Refining a helical minibinder against a nitrite reductase

How can a small helical protein grip a surface that is part helix and part loop, where methionine, phenylalanine and proline lie beside polar glutamines? Its side chains must cover the oily groups without stranding the polar ones away from water. The site belonged to a nitrite reductase (NO-forming) from Verrucomicrobiaceae, and the sequence used may be a single domain of it. All structures and binding effects described here were computed, and none was measured.

Target sequence: MKKLVTHLLAAACVLPLSSLVHADDSASISRGQAVYMQVCFACHQPTGMGLPPMFPALASSDWVNAKKPDRIIRMVLHGFTGPITINGKPFTSPAPLMPAQGNALNDAQIADVLTYVRNSFGNKADAVTPDQVKAIREAEKARTAMWTEAEITKIPTE

Starting binder, 63 residues: MDEEIEENMEKGLRNAKKMITSAIKNGSASEEYQEMMIAPYIVAVQYYIDFRKKREKEKKLLQ

Backbone model:
Amino acid sequence: MKKLVTHLLAAACVLPLSSLVHADDSASISRGQAVYMQVCFACHQPTGMGLPPMFPALASSDWVNAKKPDRIIRMVLHGFTGPITINGKPFTSPAPLMPAQGNALNDAQIADVLTYVRNSFGNKADAVTPDQVKAIREAEKARTAMWTEAEITKIPTE
Amino acid sequence: MDEEIEENMEKGLRNAKKMITSAIKNGSASEEYQEMMIAPYIVAVQYYIDFRKKREKEKKLLQ
């Protein structure tokens, strides 16, 4: 036990990047939970199970768990409207609209909440960084319309 | 921890109420969408109340 603790202390100076990412993810996840509870939970619920048929689950969502977070960053920035296919199945909502949050949340808040969602409710995916959000906000700065499935699926997931 | 979570949920409920009210005033969402936002809001309120009750019970057990 003391030898393992001593090796961990020495390894703290040379911790593998994956260990540092886990520590950084924990802080981001905590900040992201705060954003989620303030902005997202009324629709997607504290459990991330949504409220079908109105609001989809985030748990096990192929949108949430995509290798690249580029689609869900766009959805948060400008919103989403119309039908959506999740895990290969149509999700039919009587009022299919997710409001834009880009003017209410800064890049760090969006990165943190998406990191929380990607690592909560049974999900496990890479953290989202503020720089990823910043790049996409700049790329989409002229956009005024909500995303549709037909448009947003042109954005790569890999 | 639990106190911060409770405070964030309270803020989230205020934000959801503002969102529903704003959608009604602006006419930016269909009447059906506005009405259907009430159900998830009620579910979220019930969750918040249950969370508060659980926290109060735990605080009393620690005294």

The binder's first helix lay along the target's helical residues Ala34, Met37, Gln38 and Phe41. Its second reached the target's loops around Pro46, Phe55 and Pro94. Each step mutated the current lead, initially this starting design, and was compared with it.

1. Ala39→Asp, in the binder's second helix, ranked lower. The alanine had only grazed target Leu51, and the variant could not be placed reliably on the target. A charge beside leucine may have been costly, but no new contacts were available to confirm this.

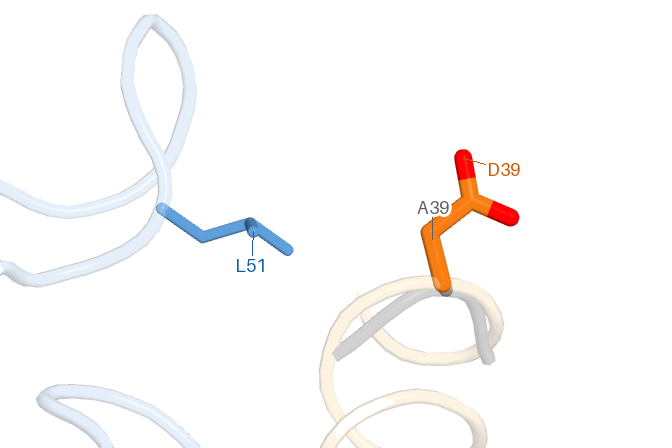
Ala39→Asp near target Leu51, overlaid on the earlier design's pose, with the old side chain gray, the new one orange and target residues blue. Throughout, dashed lines are the polar contacts of just the one model drawn; the description keeps to bonds found in a majority of the models.

2. Asn8→Lys, in the first helix, was expected to hurt binding. The asparagine had rested against target Ala34 and Gln38 and hydrogen-bonded to the latter. With lysine the binding geometry became uncertain, perhaps because a long, charged side chain fitted poorly there.

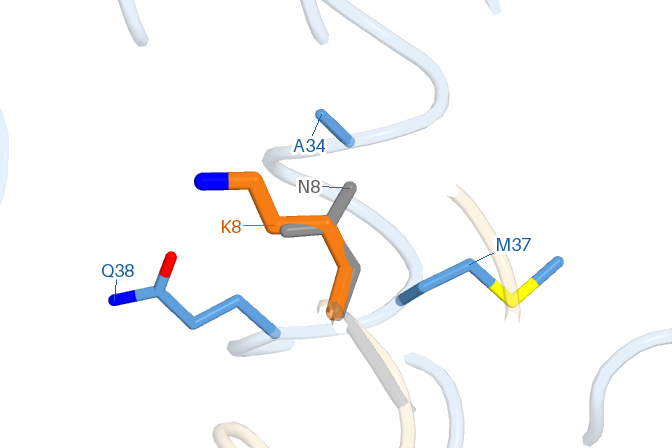
Asn8→Lys with target Ala34, Met37 and Gln38.

3. Ala39→Gly together with Tyr47→Trp gave a predicted loss. Ala39 had sat near target Leu51, and Tyr47 against target Pro46. Glycine tends to loosen a helix and tryptophan demands more room, but the modelled complex was too uncertain to implicate either.

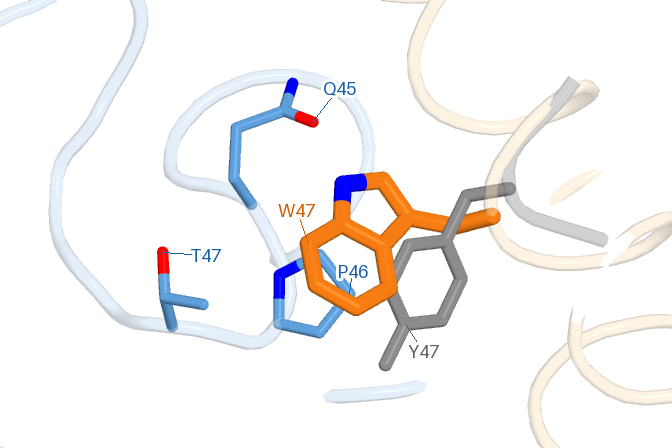
Tyr47→Trp with target Gln45, Pro46 and Thr47.

4. With Ala39→Ser and Ala44→Lys, predicted affinity decreased. Binder Ala44 had lain against target Phe41, where a lysine would plausibly be crowded, while serine put a hydroxyl near target Leu51. No dependable arrangement emerged, and the two effects could not be separated.

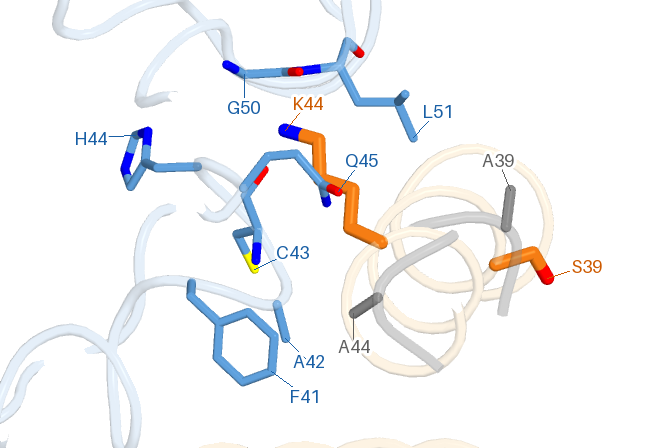
Ala44→Lys and Ala39→Ser, overlaid on the earlier design's pose, with target residues including Phe41, Gln45 and Leu51.

5. The pair Met36→Trp and Val43→Asp ranked worse. In the second helix, Met36 had touched target Met54 and Pro94, and Val43 had touched target Gln45. The variant's placement was unreliable, and either the rigid ring or the new charge could have been responsible.

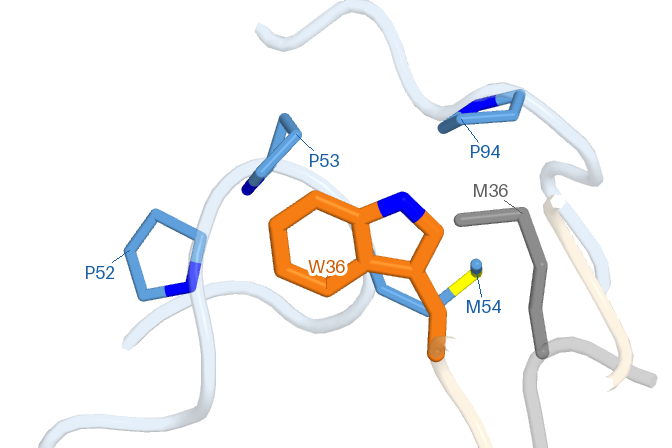
Met36→Trp with target Pro52, Pro53, Met54 and Pro94.

6. Gly12→Leu plus Ala16→Leu, both in the first helix, lowered predicted affinity. Gly12 had skimmed target Met37, Gln38 and Phe41, and Ala16 had skimmed target Ala42. The variant found no convincing fit, suggesting that at least one of these small residues left room for the helix to approach.

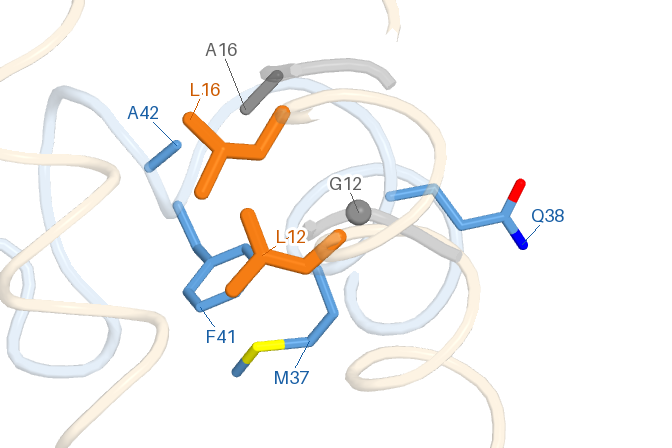
Gly12→Leu and Ala16→Leu, overlaid on the earlier design's pose, with target Met37, Gln38, Phe41 and Ala42.

7. Ile5→Ser with Tyr41→Met left the ranking essentially unchanged. Serine gave up the isoleucine's faint contact with target Gln33, while methionine brushed target Ala42 as the tyrosine had. Elsewhere, binder Met36 reached target Ala95 and binder Glu32 left target Pro94. Both mutated positions appeared peripheral, and the starting design remained the current lead.

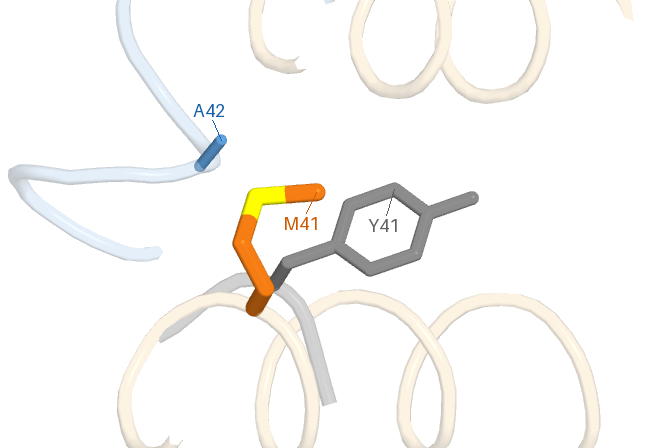
Tyr41→Met beside target Ala42.

8. Pro40→Ala, in the second helix, produced a large predicted gain. Proline had contacted target Leu51 and Phe55; alanine kept Phe55 and formed a backbone hydrogen bond to target Gln45. Binder Tyr33 and Met36 now also reached Phe55, and Met36 added target Ala95. Proline lacks an amide hydrogen and distorts helices, so removing it probably let this helix settle against the loops. This variant became the current lead.

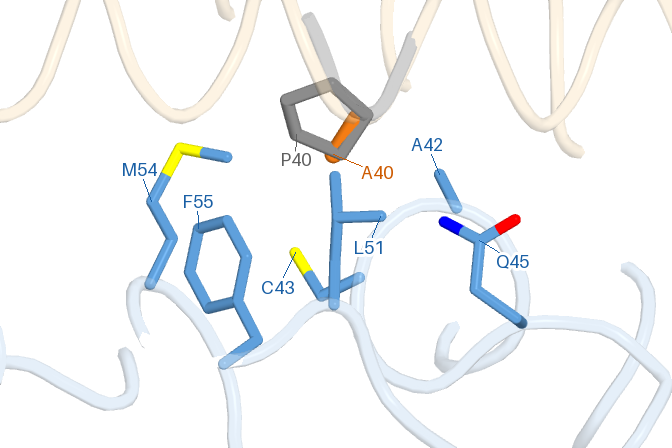
Pro40→Ala with target residues including Gln45, Leu51 and Phe55.

9. Ala39→Thr made little difference to predicted affinity. In the current lead, Ala39 lay against target Met54, and threonine did the same, although binder Val43 lost touch with target Gln45. A small, uncharged replacement was apparently tolerated, but it was not kept.

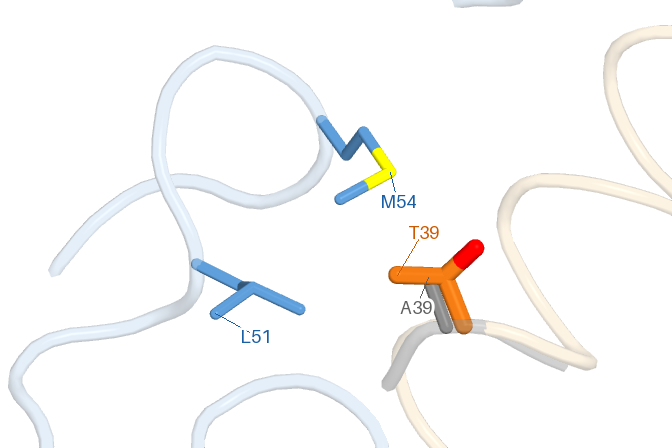
Ala39→Thr with target Leu51 and Met54.

10. After Tyr33→Met, predicted affinity fell sharply. The tyrosine, in the second helix, had spanned target Phe55, Ala95 and Leu97, whereas methionine reached only Ala95. Binder Met37 also parted from target Cys43. The broad aromatic ring seemed to bridge the loops in a way that a slender chain could not.

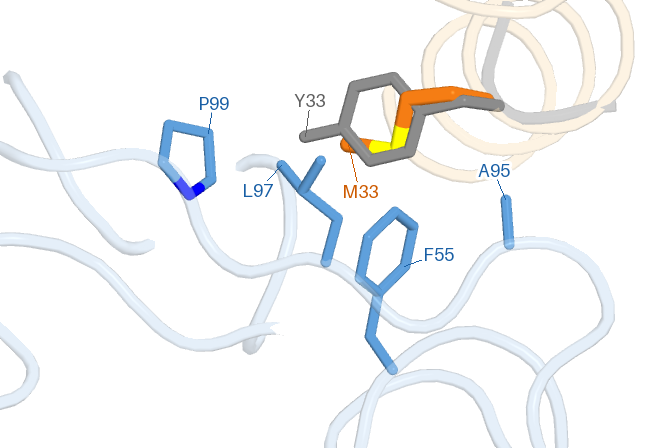
Tyr33→Met with target Phe55, Ala95, Leu97 and Pro99.

11. Ile5→Leu ranked level with the current lead and was not retained. Leucine preserved the isoleucine's contact with target Gln33 and added target Met37. As in step 7, this position near the binder's amino terminus seemed to matter little.

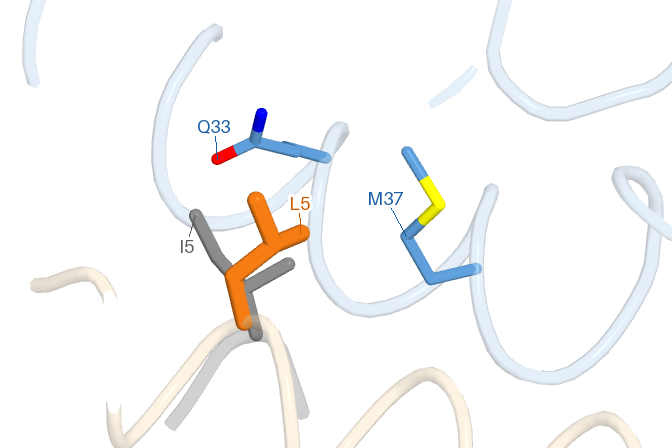
Ile5→Leu with target Gln33 and Met37.

12. Combining Leu13→Trp with Met36→Tyr led to a large predicted loss. Tryptophan touched target Phe41, as leucine had. Tyrosine kept the methionine's contacts with target Met54 and Pro94 but missed Phe55 and Ala95. Binder Ile5, Ala39 and Val43 also lost contacts, so the added bulk may have shifted both helices, though neither mutation was tested alone.

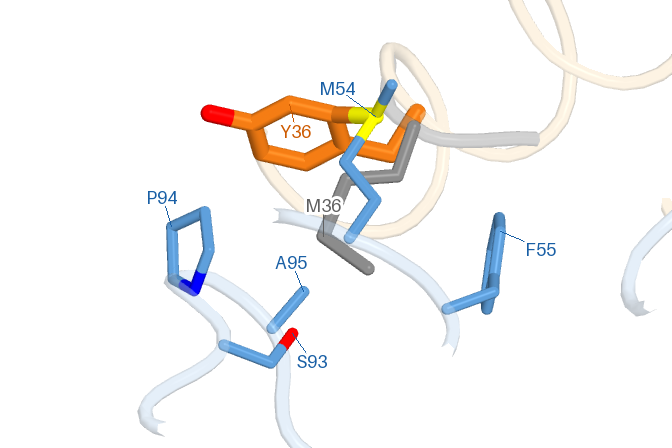
Met36→Tyr with target Met54, Phe55, Ser93, Pro94 and Ala95.

13. Gln46→Glu was neutral in the ranking and was not carried forward. Neither side chain at this second-helix position made lasting contact with the target, so the new charge probably stayed in water.

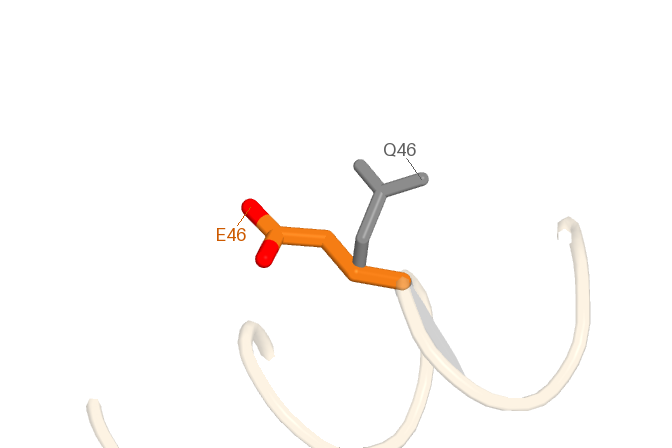
Gln46→Glu, with no target residue near enough to be drawn.

14. Met36→Val ranked below the current lead. Valine still met target Met54 and Phe55 but fell short of Pro94 and Ala95. Binder Tyr33 lost target Phe55, and the hydrogen bond from binder Ala40 to target Gln45 disappeared. Together with the aromatic replacements, this suggested that the position needed both the reach and the flexibility of methionine.

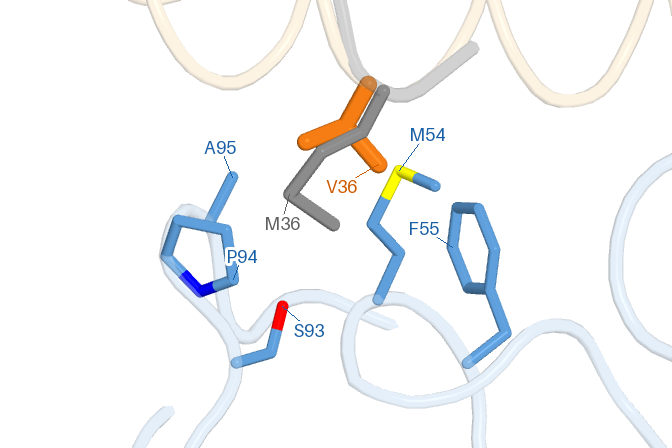
Met36→Val with target Met54, Phe55, Ser93, Pro94 and Ala95.

15. Met9→Phe, in the first helix, was expected to hurt binding. The ring kept the methionine's contacts with target Met37 and Phe41 and added Pro46, while binder Tyr47 gained target Gln45. However, binder Ile5 left target Gln33, and binder Asn8 no longer nestled against target Gln38. The stiffer side chain may have nudged the helix out of place.

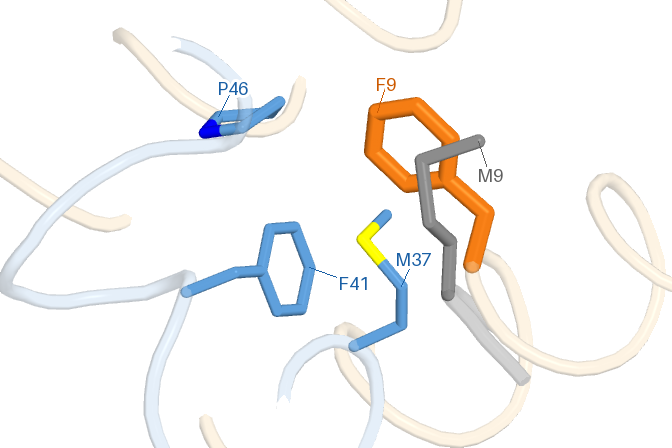
Met9→Phe with target Met37, Phe41 and Pro46.

16. Ala39→Phe with Ala40→Pro ranked far worse. Phenylalanine added target Leu51 to the alanine's contact with Met54. Proline still touched target Phe55, but the backbone hydrogen bond to Gln45 vanished, as did binder Tyr33's contact with Phe55. Reversing step 8 was the likely cause, although the phenylalanine's share remained unknown.

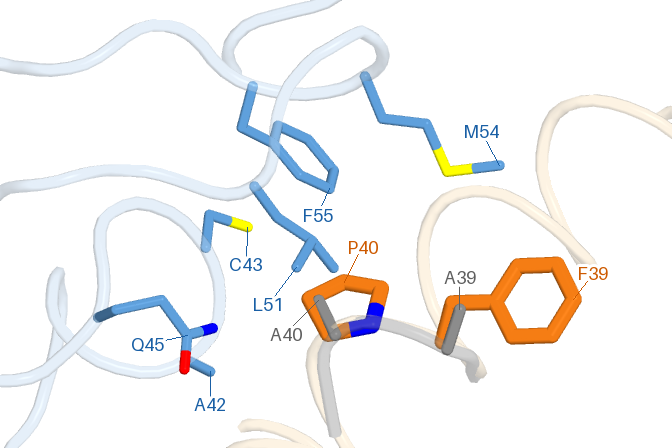
Ala40→Pro and Ala39→Phe with target residues including Gln45, Leu51, Met54 and Phe55.

17. Predicted affinity held steady with Asn8→Ala, and the current lead was kept. Alanine stayed against target Ala34 but gave up all contact with Gln38, including the hydrogen bond. That bond therefore seemed dispensable, and the loss in step 2 more likely reflected lysine's length or charge.

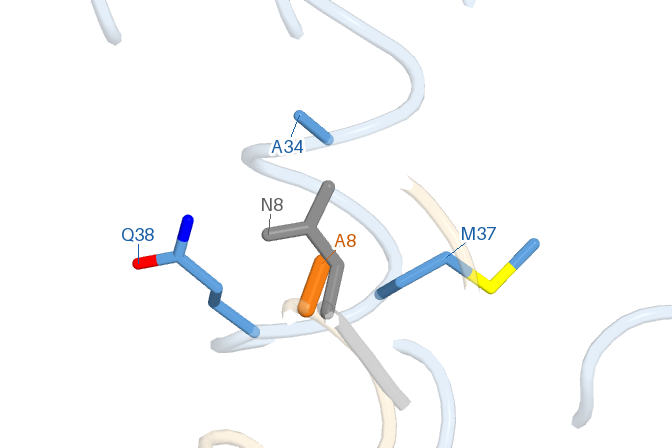
Asn8→Ala with target Ala34, Met37 and Gln38.

18. Met19→Tyr together with Tyr47→Ala increased predicted affinity. In the first helix, Met19 had made no persistent contact, whereas tyrosine reached target Pro99, and aromatic rings often pair well with proline. Ala47 still touched target Pro46, and binder Ala44 gained target Ala42. The hydrogen bond from binder Ala40 to target Gln45 was lost, suggesting that it too was not essential. Neither mutation could be credited separately, and both were kept.

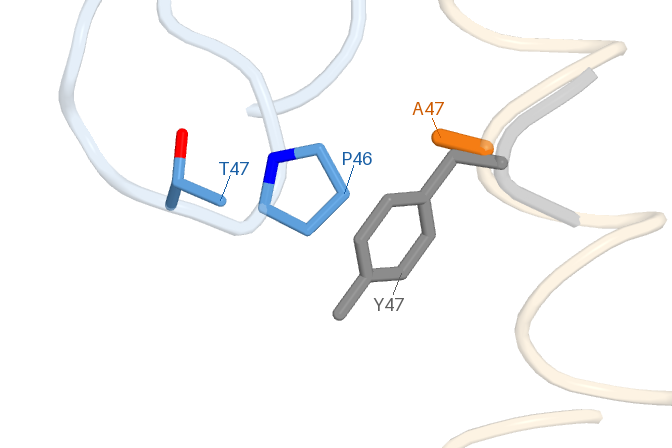
Tyr47→Ala with target Pro46 and Thr47.

The best design overall carried Met19→Tyr, Pro40→Ala and Tyr47→Ala. It ranked far higher than the starting binder, and its interface was predicted with confidence.

Final binder: MDEEIEENMEKGLRNAKKYITSAIKNGSASEEYQEMMIAAYIVAVQAYIDFRKKREKEKKLLQ

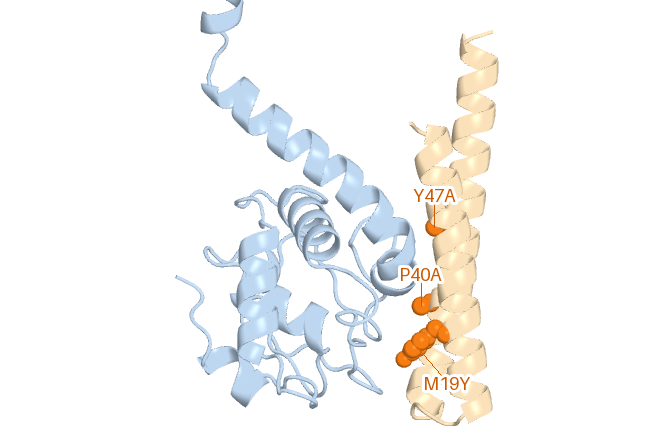
The final complex, with the target pale blue, the binder pale orange and side chains that differ from the start as orange spheres.

The predictions favored a largely nonpolar interface around target Phe55 and the loop from Pro94 to Leu97. On the binder's second helix, that meant an aromatic tyrosine at 33, a long, flexible methionine at 36 and alanine rather than proline at 40, with a small, uncharged residue at 39. On the first helix, flexible Met9 was preferred over phenylalanine against target Met37 and Phe41, with Leu13 alongside and asparagine or alanine at 8. Tyrosine at 19 and alanine at 47 were favored as a pair, while binder positions 5, 41 and 46 tolerated the changes tried.

The predictions argued against lysine at binder position 8, aspartate at 39 and shortening Met36. Evidence from paired mutations also cautioned against bulk at 12, 13, 16 and 36, and against charge at 43 and 44. Side chains that let both helices lie close to the target appeared to matter more than any single hydrogen bond.